# Walking a minibinder along the helices of a WXG100 protein

A phenylalanine juts from one helix of the target, a WXG100 family type VII secretion target from Paenibacillus, and a 91-residue helical minibinder started out lying across it. All structures and effects described here were computed, and real binding may differ.

Target sequence: MNIQEAFNQLLANRMDYIGEHILSEMDDFQRLNDECSGLFAMLNAEMSEEMNRLWLEYEDKVILIQGLAESTMYEQGIKDGVELSRILSK

Starting binder: MSVKEKIKIAEILLKVAEKIVAFLEEAVKTGNIDEKTIEEAVESLTPILKEIQIILRSMSPYISRKTYIELRKALKEIQDRFLEVKEKLKQ

Predicted starting complex, target first:
């Protein structure tokens, strides 16, 4: 496994931990997600099969965009943390 | 309901959906199953597929993109097979 593959695996494991143990305990995050899930259930009940497949394609793209943003922010957070630690230890 | 419980439920429902779509594919292939039984299977599979979508949507912010994609791929494969079976039943 090359170093990029190892980092991608680390990232996936960290996202699972953060979601399960940190985001799941954030009241505002849970409330907003519950509201979105309720709205989706209502829309899903009204959507035609054709509209539902279009929605699924849209959602797949949104999730890919979110994944790119999350990995980028996580990686930048590591860099920022190292830099801050170096500055504060002087 | 915890994220782990939601994943387990989604996996169980995917297994049930797989069995129903496989039954429908065999029914189309052989022609040995009465129309009422086929209609009941089609009607039972539709809400199961919708429930899987709802569960995946509710848990998606709490899981990795890799985990989501794997579950979504399984759902998509069953949805595609169901669409194909429904096309054949129109004939």
């Amino acid at each position: 496994m090359n170093i990029q593959e190892a980092f991608n695996q680390l990232l996936a494991n960290r996202m699972d931990y953060i979601g399960e143990h940190i985001l799941s305990e954030m009241d505002d995050f849970q409330r907003l997600n519950d509201e979105c899930s309720g709205l989706f259930a209502m829309l899903n009940a009204e959507m035609s099969e054709e509209m539902n497949r279009l929605w699924l394609e849209y959602e797949d793209k949104v999730i890919l965009i979110q994944g790119l943003a999350e990995s980028t922010m996580y990686e930048q957070g590591i860099k920022d943390g190292v830099e801050l630690s170096r500055i504060l230890s002087k | 309901m915890s994220v782990k419980e939601k994943i387990k439920i989604a996996e169980i429902l995917l297994k049930v959906a797989e069995k129903i779509v496989a039954f429908l594919e065999e029914a189309v292939k052989t022609g040995n199953i009465d129309e009422k039984t086929i209609e009941e299977a089609v009607e039972s599979l539709t809400p199961i597929l919708k429930e899987i979508q709802i569960i995946l949507r509710s848990m998606s912010p709490y899981i990795s993109r890799k985990t989501y994609i794997e579950l979504r791929k399984a759902l998509k494969e069953i949805q595609d097979r169901f669409l194909e079976v429904k096309e054949k039943l129109k004939q």

Each round mutated the working design, the best binder so far, and was judged against it.

## The second helix and its surroundings

In the first round, the takeaway for Ile54Val/Tyr62Leu/Asp80Glu was that predicted binding deteriorated. Valine kept target Ala41 but lost Phe40, the phenylalanine above. Leucine gave up the tyrosine's packing on target Ser24 and Asn33, and glutamate dropped the salt bridge to target Arg53. Any of these losses could have contributed.

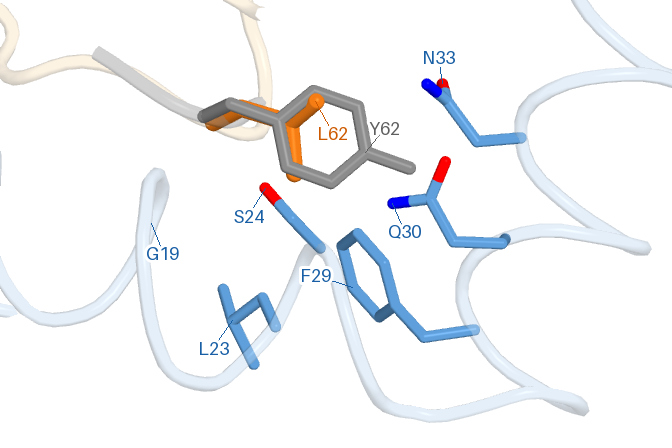
Tyr62Leu near target Gly19, Leu23, Ser24, Phe29 and Asn33, with the old side chain gray, the new one orange and target residues blue. Each close-up shows one of several predicted models, with close polar atoms joined by dashes; the text goes by what most predictions agree on, which may be fewer bonds.

Given Ile54Ala alone, the variant was expected to fall short of the working design. Isoleucine had rested against target Phe40 and Ala41, whereas alanine only grazed Phe40. A methyl group was probably too short to engage this surface.

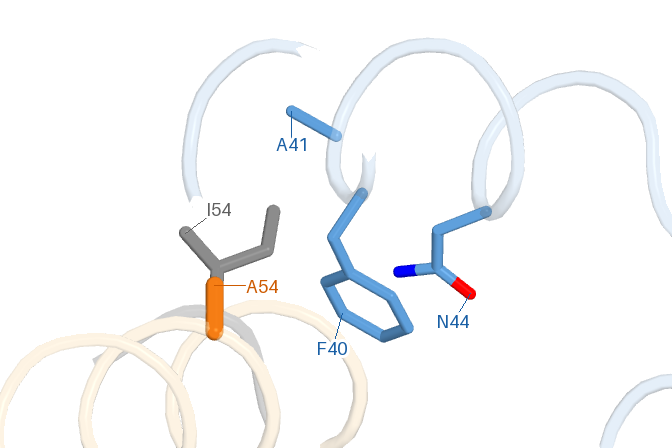
Ile54Ala beside target Phe40, Ala41 and Asn44.

The model's verdict on Lys50Leu/Pro61Ile/Arg72Tyr was severely impaired binding. The original residues had hydrogen-bonded to the backbone of target Asn44, packed on Phe29 and Asn33, and formed a salt bridge with Asp60, respectively. The variant could not be placed reliably, so its contacts were unknown.

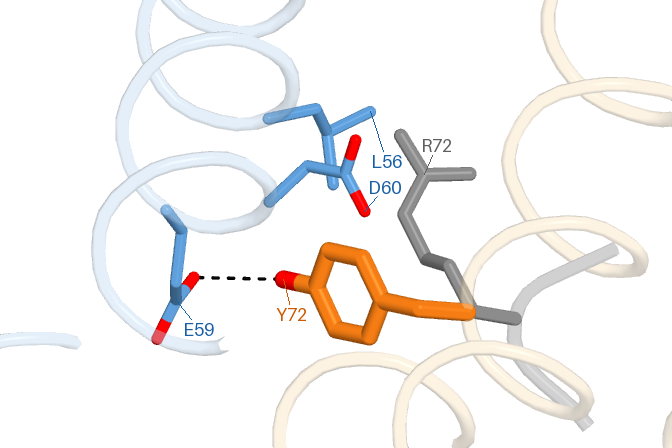
Arg72Tyr with target Leu56, Glu59 and Asp60.

The binder was next changed by Pro61Gly, with no net effect on predicted binding. Proline's packing on target Phe29 and Asn33 gave way to glancing contact with Gly19 and Leu23. Gains elsewhere, including a backbone hydrogen bond between binder Ser64 and target Glu20, may have compensated. The working design kept its proline.

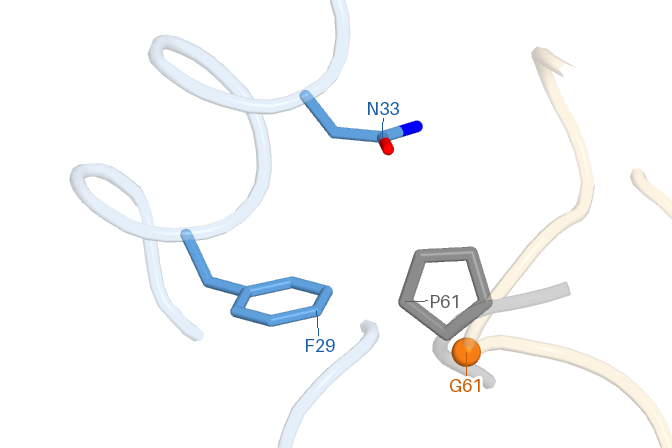
Pro61Gly next to target Phe29 and Asn33.

Arg57Gln amounted to a predicted setback. Arginine had lain on target Phe40, hydrogen-bonded to Asn33 and paired with Glu59. Glutamine stayed on Phe40 and bonded to Ser37, while binder Tyr68 picked up Glu59. These new bonds apparently did not repay the lost ones.

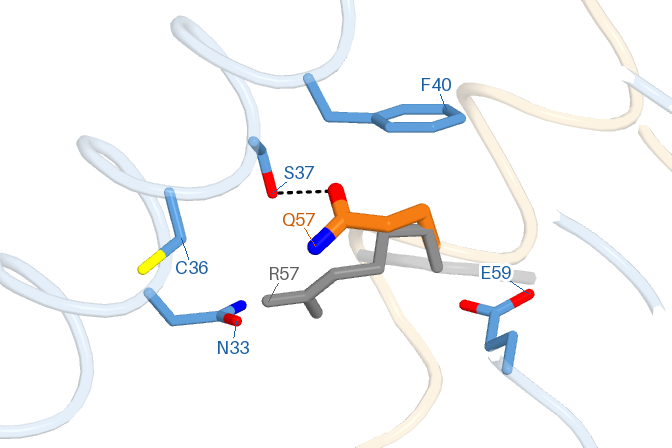
Arg57Gln among target Asn33, Ser37, Phe40 and Glu59.

In the Pro61Ser variant, modelled recognition of the target was poorer. Serine retained target Phe29 but lost Asn33. The contacts did not explain why it fared worse than glycine, which had lost both.

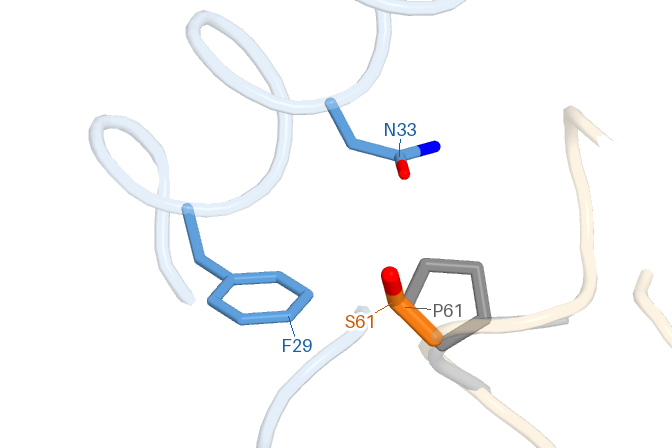
Pro61Ser alongside target Phe29 and Asn33.

## The turn and its flanking helices

For Tyr62Leu/Ile63Met/Arg65Met, the upshot was weaker predicted binding. Of the tyrosine's broad footprint, leucine kept only target Leu23. Binder position 63 lost its faint touch on target Asp16, and Met65 still packed on target Ile63 but could not replace the salt bridge to Glu70. Both variants with Leu62 had now fallen behind, though neither isolated it.

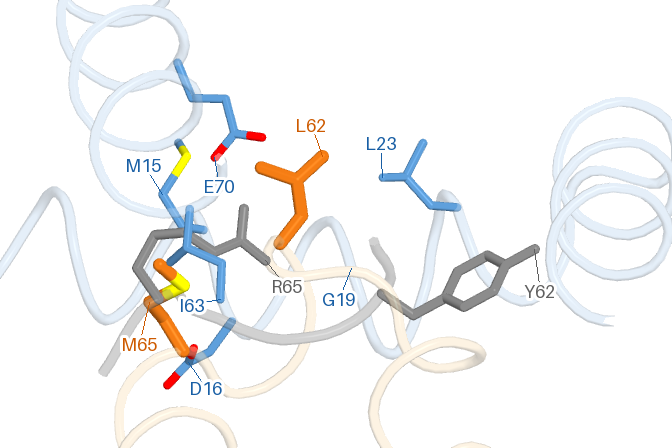
Tyr62Leu and Arg65Met near target Leu23, Ile63 and Glu70, with the old binder laid onto the new pose.

With Lys50Leu/Arg57Thr/Tyr68Leu, the variant was expected to roughly equal the working design, and it was not adopted. Leu50 packed on target Asn44 without lysine's hydrogen bond, and Leu68 kept target Ile63. Thr57 lost target Asn33 but held Phe40 and hydrogen-bonded to Glu59. Arginine was thus replaceable here, perhaps because position 57 still reached Glu59.

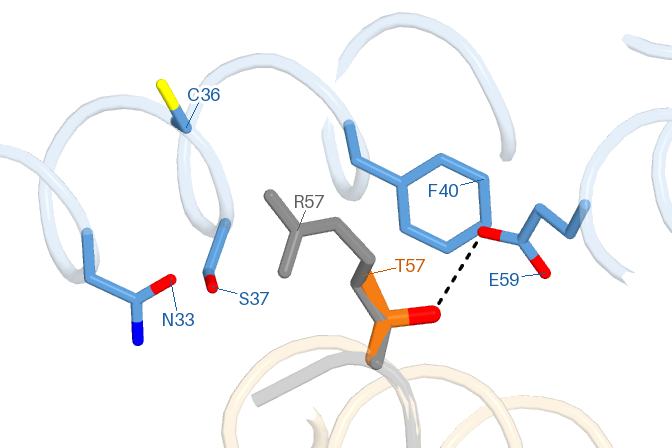
Arg57Thr with target Asn33, Phe40 and Glu59.

For Gln53Lys/Ile54Asn/Ser60Lys, the model returned improved binding. Lys53 left target Leu56, kept Phe40 and Asn52, and added packing on Trp55 and a hydrogen bond to Asn44. Asn54 traded target Phe40 for its own bond to Asn44 while keeping Ala41. Where Ser60 had made no steady contact, lysine paired with target Glu59 and bonded to Gln66.

Lysine's greasy stem and charged tip plausibly suited this mix of aromatic and polar neighbours, although no mutation could be credited alone. All three entered the working design.

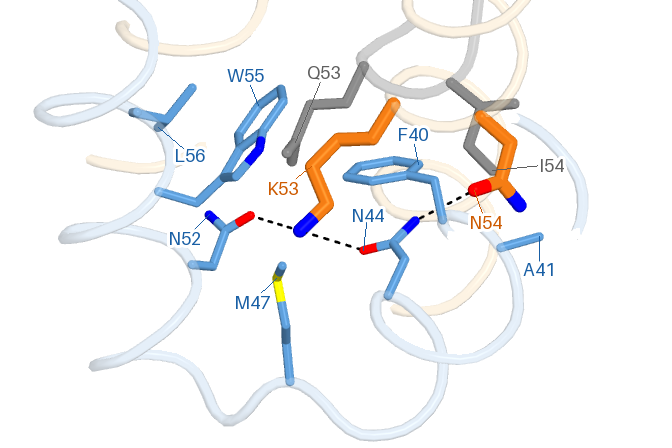
Gln53Lys and Ile54Asn around target Phe40, Ala41, Asn44, Asn52 and Trp55.

Ser58Asn/Tyr62Asn/Asp80Tyr came next, and a large impairment of predicted binding followed. Ser58's backbone had bonded to target Asn33, Tyr62 had covered Leu23, Ser24, Phe29 and Asn33, and Asp80 had only brushed Arg53. No trustworthy pose emerged. Losing the aromatic ring at 62 was a plausible but unproven cause.

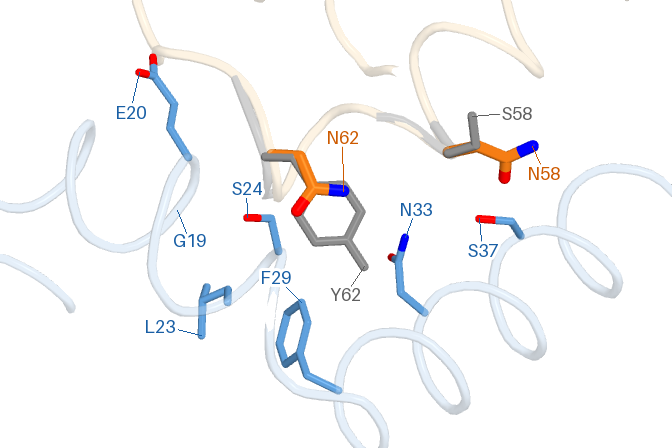
Tyr62Asn and Ser58Asn near target Leu23, Phe29 and Asn33, with the variant laid onto the earlier design's pose.

## The third helix and the wider interface

Arg72His, in summary, was a predicted improvement. Histidine preserved arginine's packing on target Leu56 and Glu59 and its bond to the Leu56 backbone, added Ile63, and held Asp60 by a hydrogen bond instead of a salt bridge. Binder Lys76 now paired with Asp60, and binder Leu75 settled on Leu56, though binder Lys86 lost target Glu49. The compact ring probably fitted this patch more snugly, and His72 was carried forward.

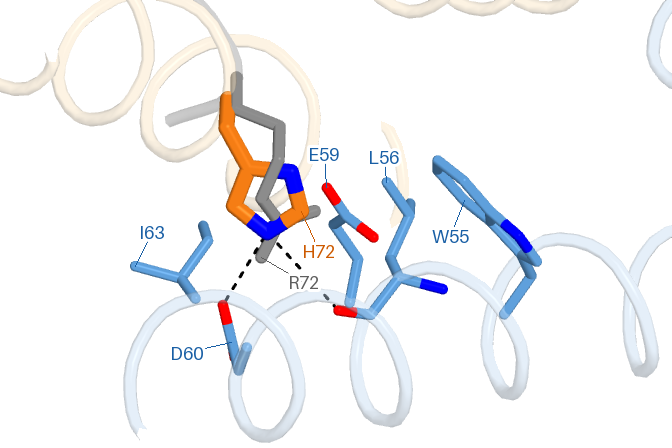
Arg72His against target Leu56, Glu59, Asp60 and Ile63.

In the Lys50Arg variant, predicted recognition about matched the working design, so lysine stayed. Its side chain had hydrogen-bonded to the backbone of target Asn44, Ala45 and Met47. Arginine lost those bonds but packed on Asn44 and Ala45, and binder Lys86 regained target Glu49, perhaps evening the balance.

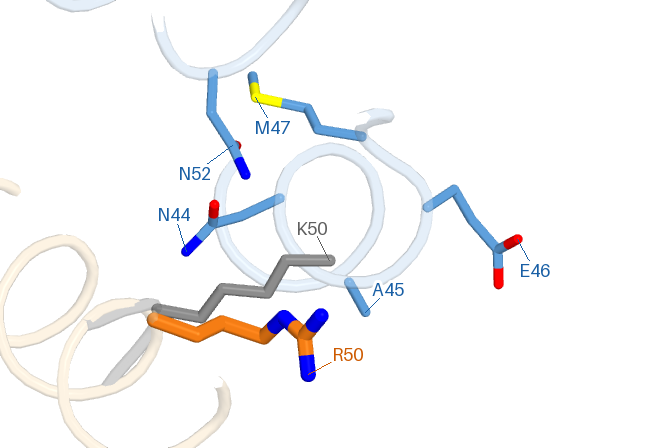
Lys50Arg by target Asn44, Ala45 and Met47.

Pro61Gly returned on this newer background, and the takeaway was a sharp deterioration in predicted binding. Packing on target Phe29 and Asn33 vanished as before, and binder Tyr62 again lost target Leu23. This time binder Lys60 also lost target Gln66, and binder Tyr68 its packing on Glu59. Those newer contacts may have depended on proline's rigidity, a reminder that tolerance in one background need not transfer to another.

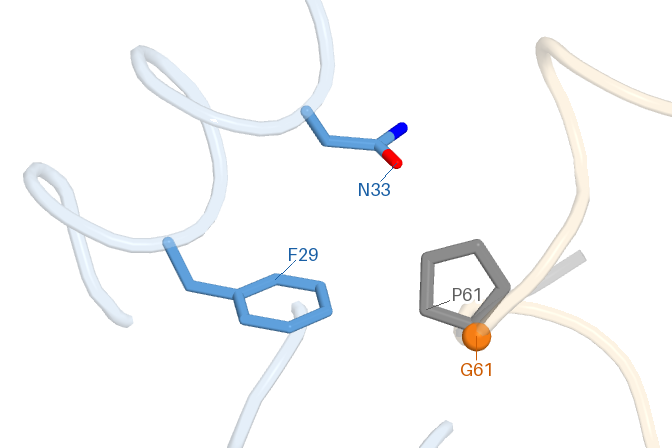
Pro61Gly with target Phe29 and Asn33.

Given Lys73Arg, binding was expected to stay about level. Neither side chain made steady contact with the target, so exchanging positive charges probably mattered little, and lysine remained.

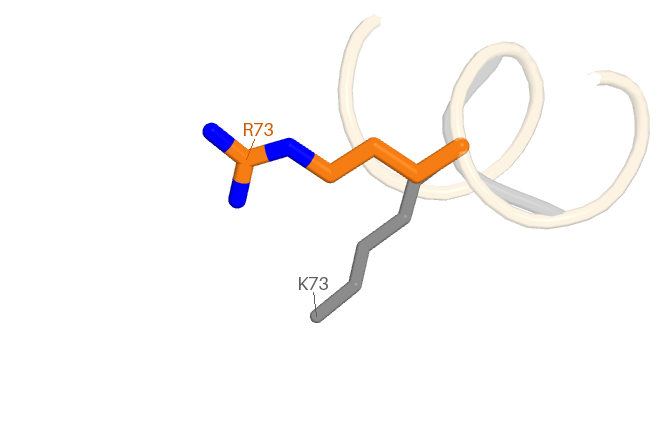
Lys73Arg, with no target residue close enough to be drawn.

Model output for Pro61Gly/Arg65Ser/Ile69Leu showed impaired binding. Glycine only skimmed target Phe29. Ser65 replaced arginine's salt bridge to target Glu70 with hydrogen bonding and lost the bonds to Asp16 and Ile63, while Leu69 kept isoleucine's packing on target Ile63. Glycine alone had cost more, so its companions may have softened the loss.

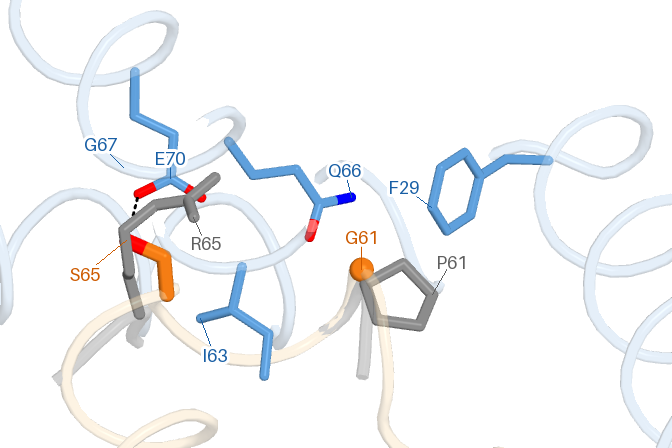
Arg65Ser and Pro61Gly near target Phe29, Ile63, Gln66 and Glu70, with the old binder laid onto the new pose.

The binder was then changed by Ile38Val, with no net effect on computed binding. Position 38 had no steady target partner before or after, which likely explained the indifference, and isoleucine was retained.

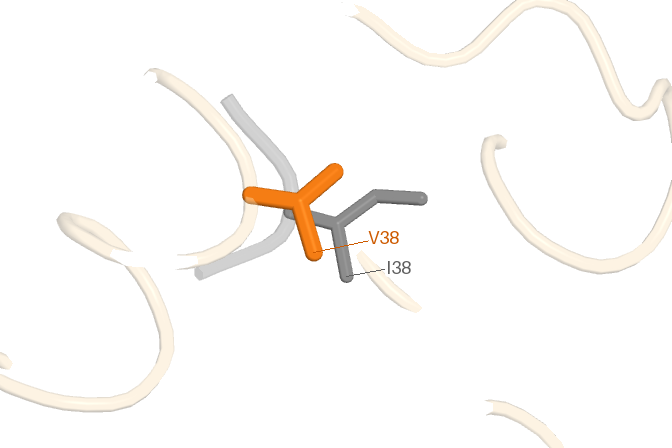
Ile38Val, with no target residue near enough to show.

Arg57His/Pro61Gly/Arg65Ser added up to a predicted setback. His57 packed on target Cys36 and Phe40 but lost the hydrogen bond to Asn33. Glycine again gave up proline's packing, and Ser65 hydrogen-bonded to target Glu70 in place of the salt bridge. With glycine present, histidine's own effect could not be read.

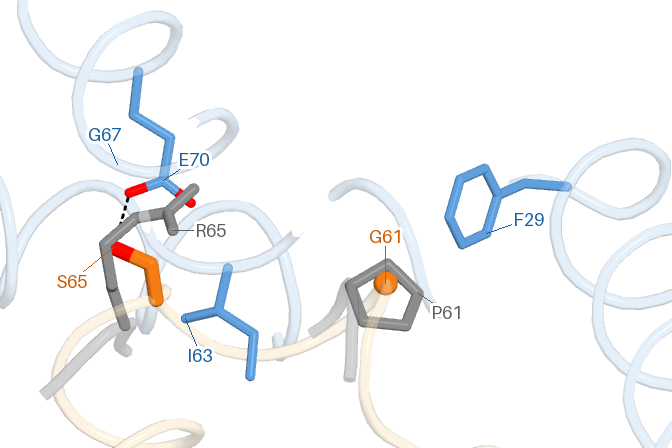
Arg57His aside, Arg65Ser and Pro61Gly are shown near target Phe29, Ile63 and Glu70, with the old binder laid onto the new pose.

## The whole interface

The best design carried Gln53Lys/Ile54Asn/Ser60Lys/Arg72His. It had a confidently modelled interface and was predicted to bind far better than the start.

Final binder: MSVKEKIKIAEILLKVAEKIVAFLEEAVKTGNIDEKTIEEAVESLTPILKEIKNILRSMKPYISRKTYIELHKALKEIQDRFLEVKEKLKQ

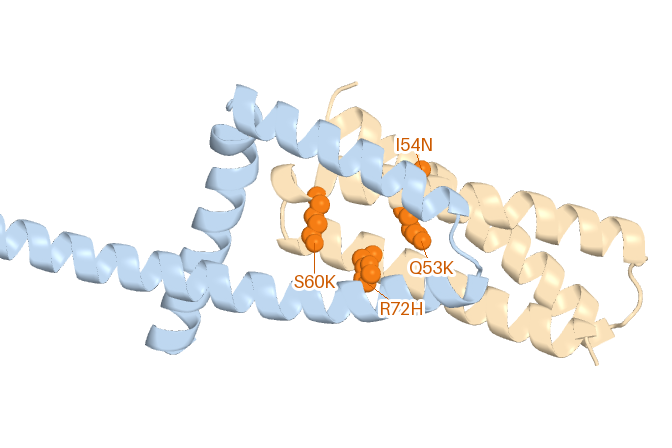
The final complex, with the target pale blue, the binder pale orange and side chains that differ from the start as orange spheres.

Around target Phe40 and Asn44, the predictions favored side chains that both pack and hydrogen-bond: binder Lys53, Asn54 and Arg57, with lysine or arginine at 50. At target Phe29 and Asn33, they favored rigid Pro61 beside a broad aromatic, Tyr62. Along the target's acidic stretch, they favored positive charges at binder 60, 65 and 76, facing Glu59, Glu70 and Asp60, and a compact polar ring, His72, over Leu56 and Ile63. Support was firmest for Pro61 and His72, which were tested singly.

The predictions argued against alanine at binder 54, glutamine at 57, and serine or, in the improved interface, glycine at 61. Replacing Tyr62 or Arg65 also looked risky, though that evidence came only from combined mutations.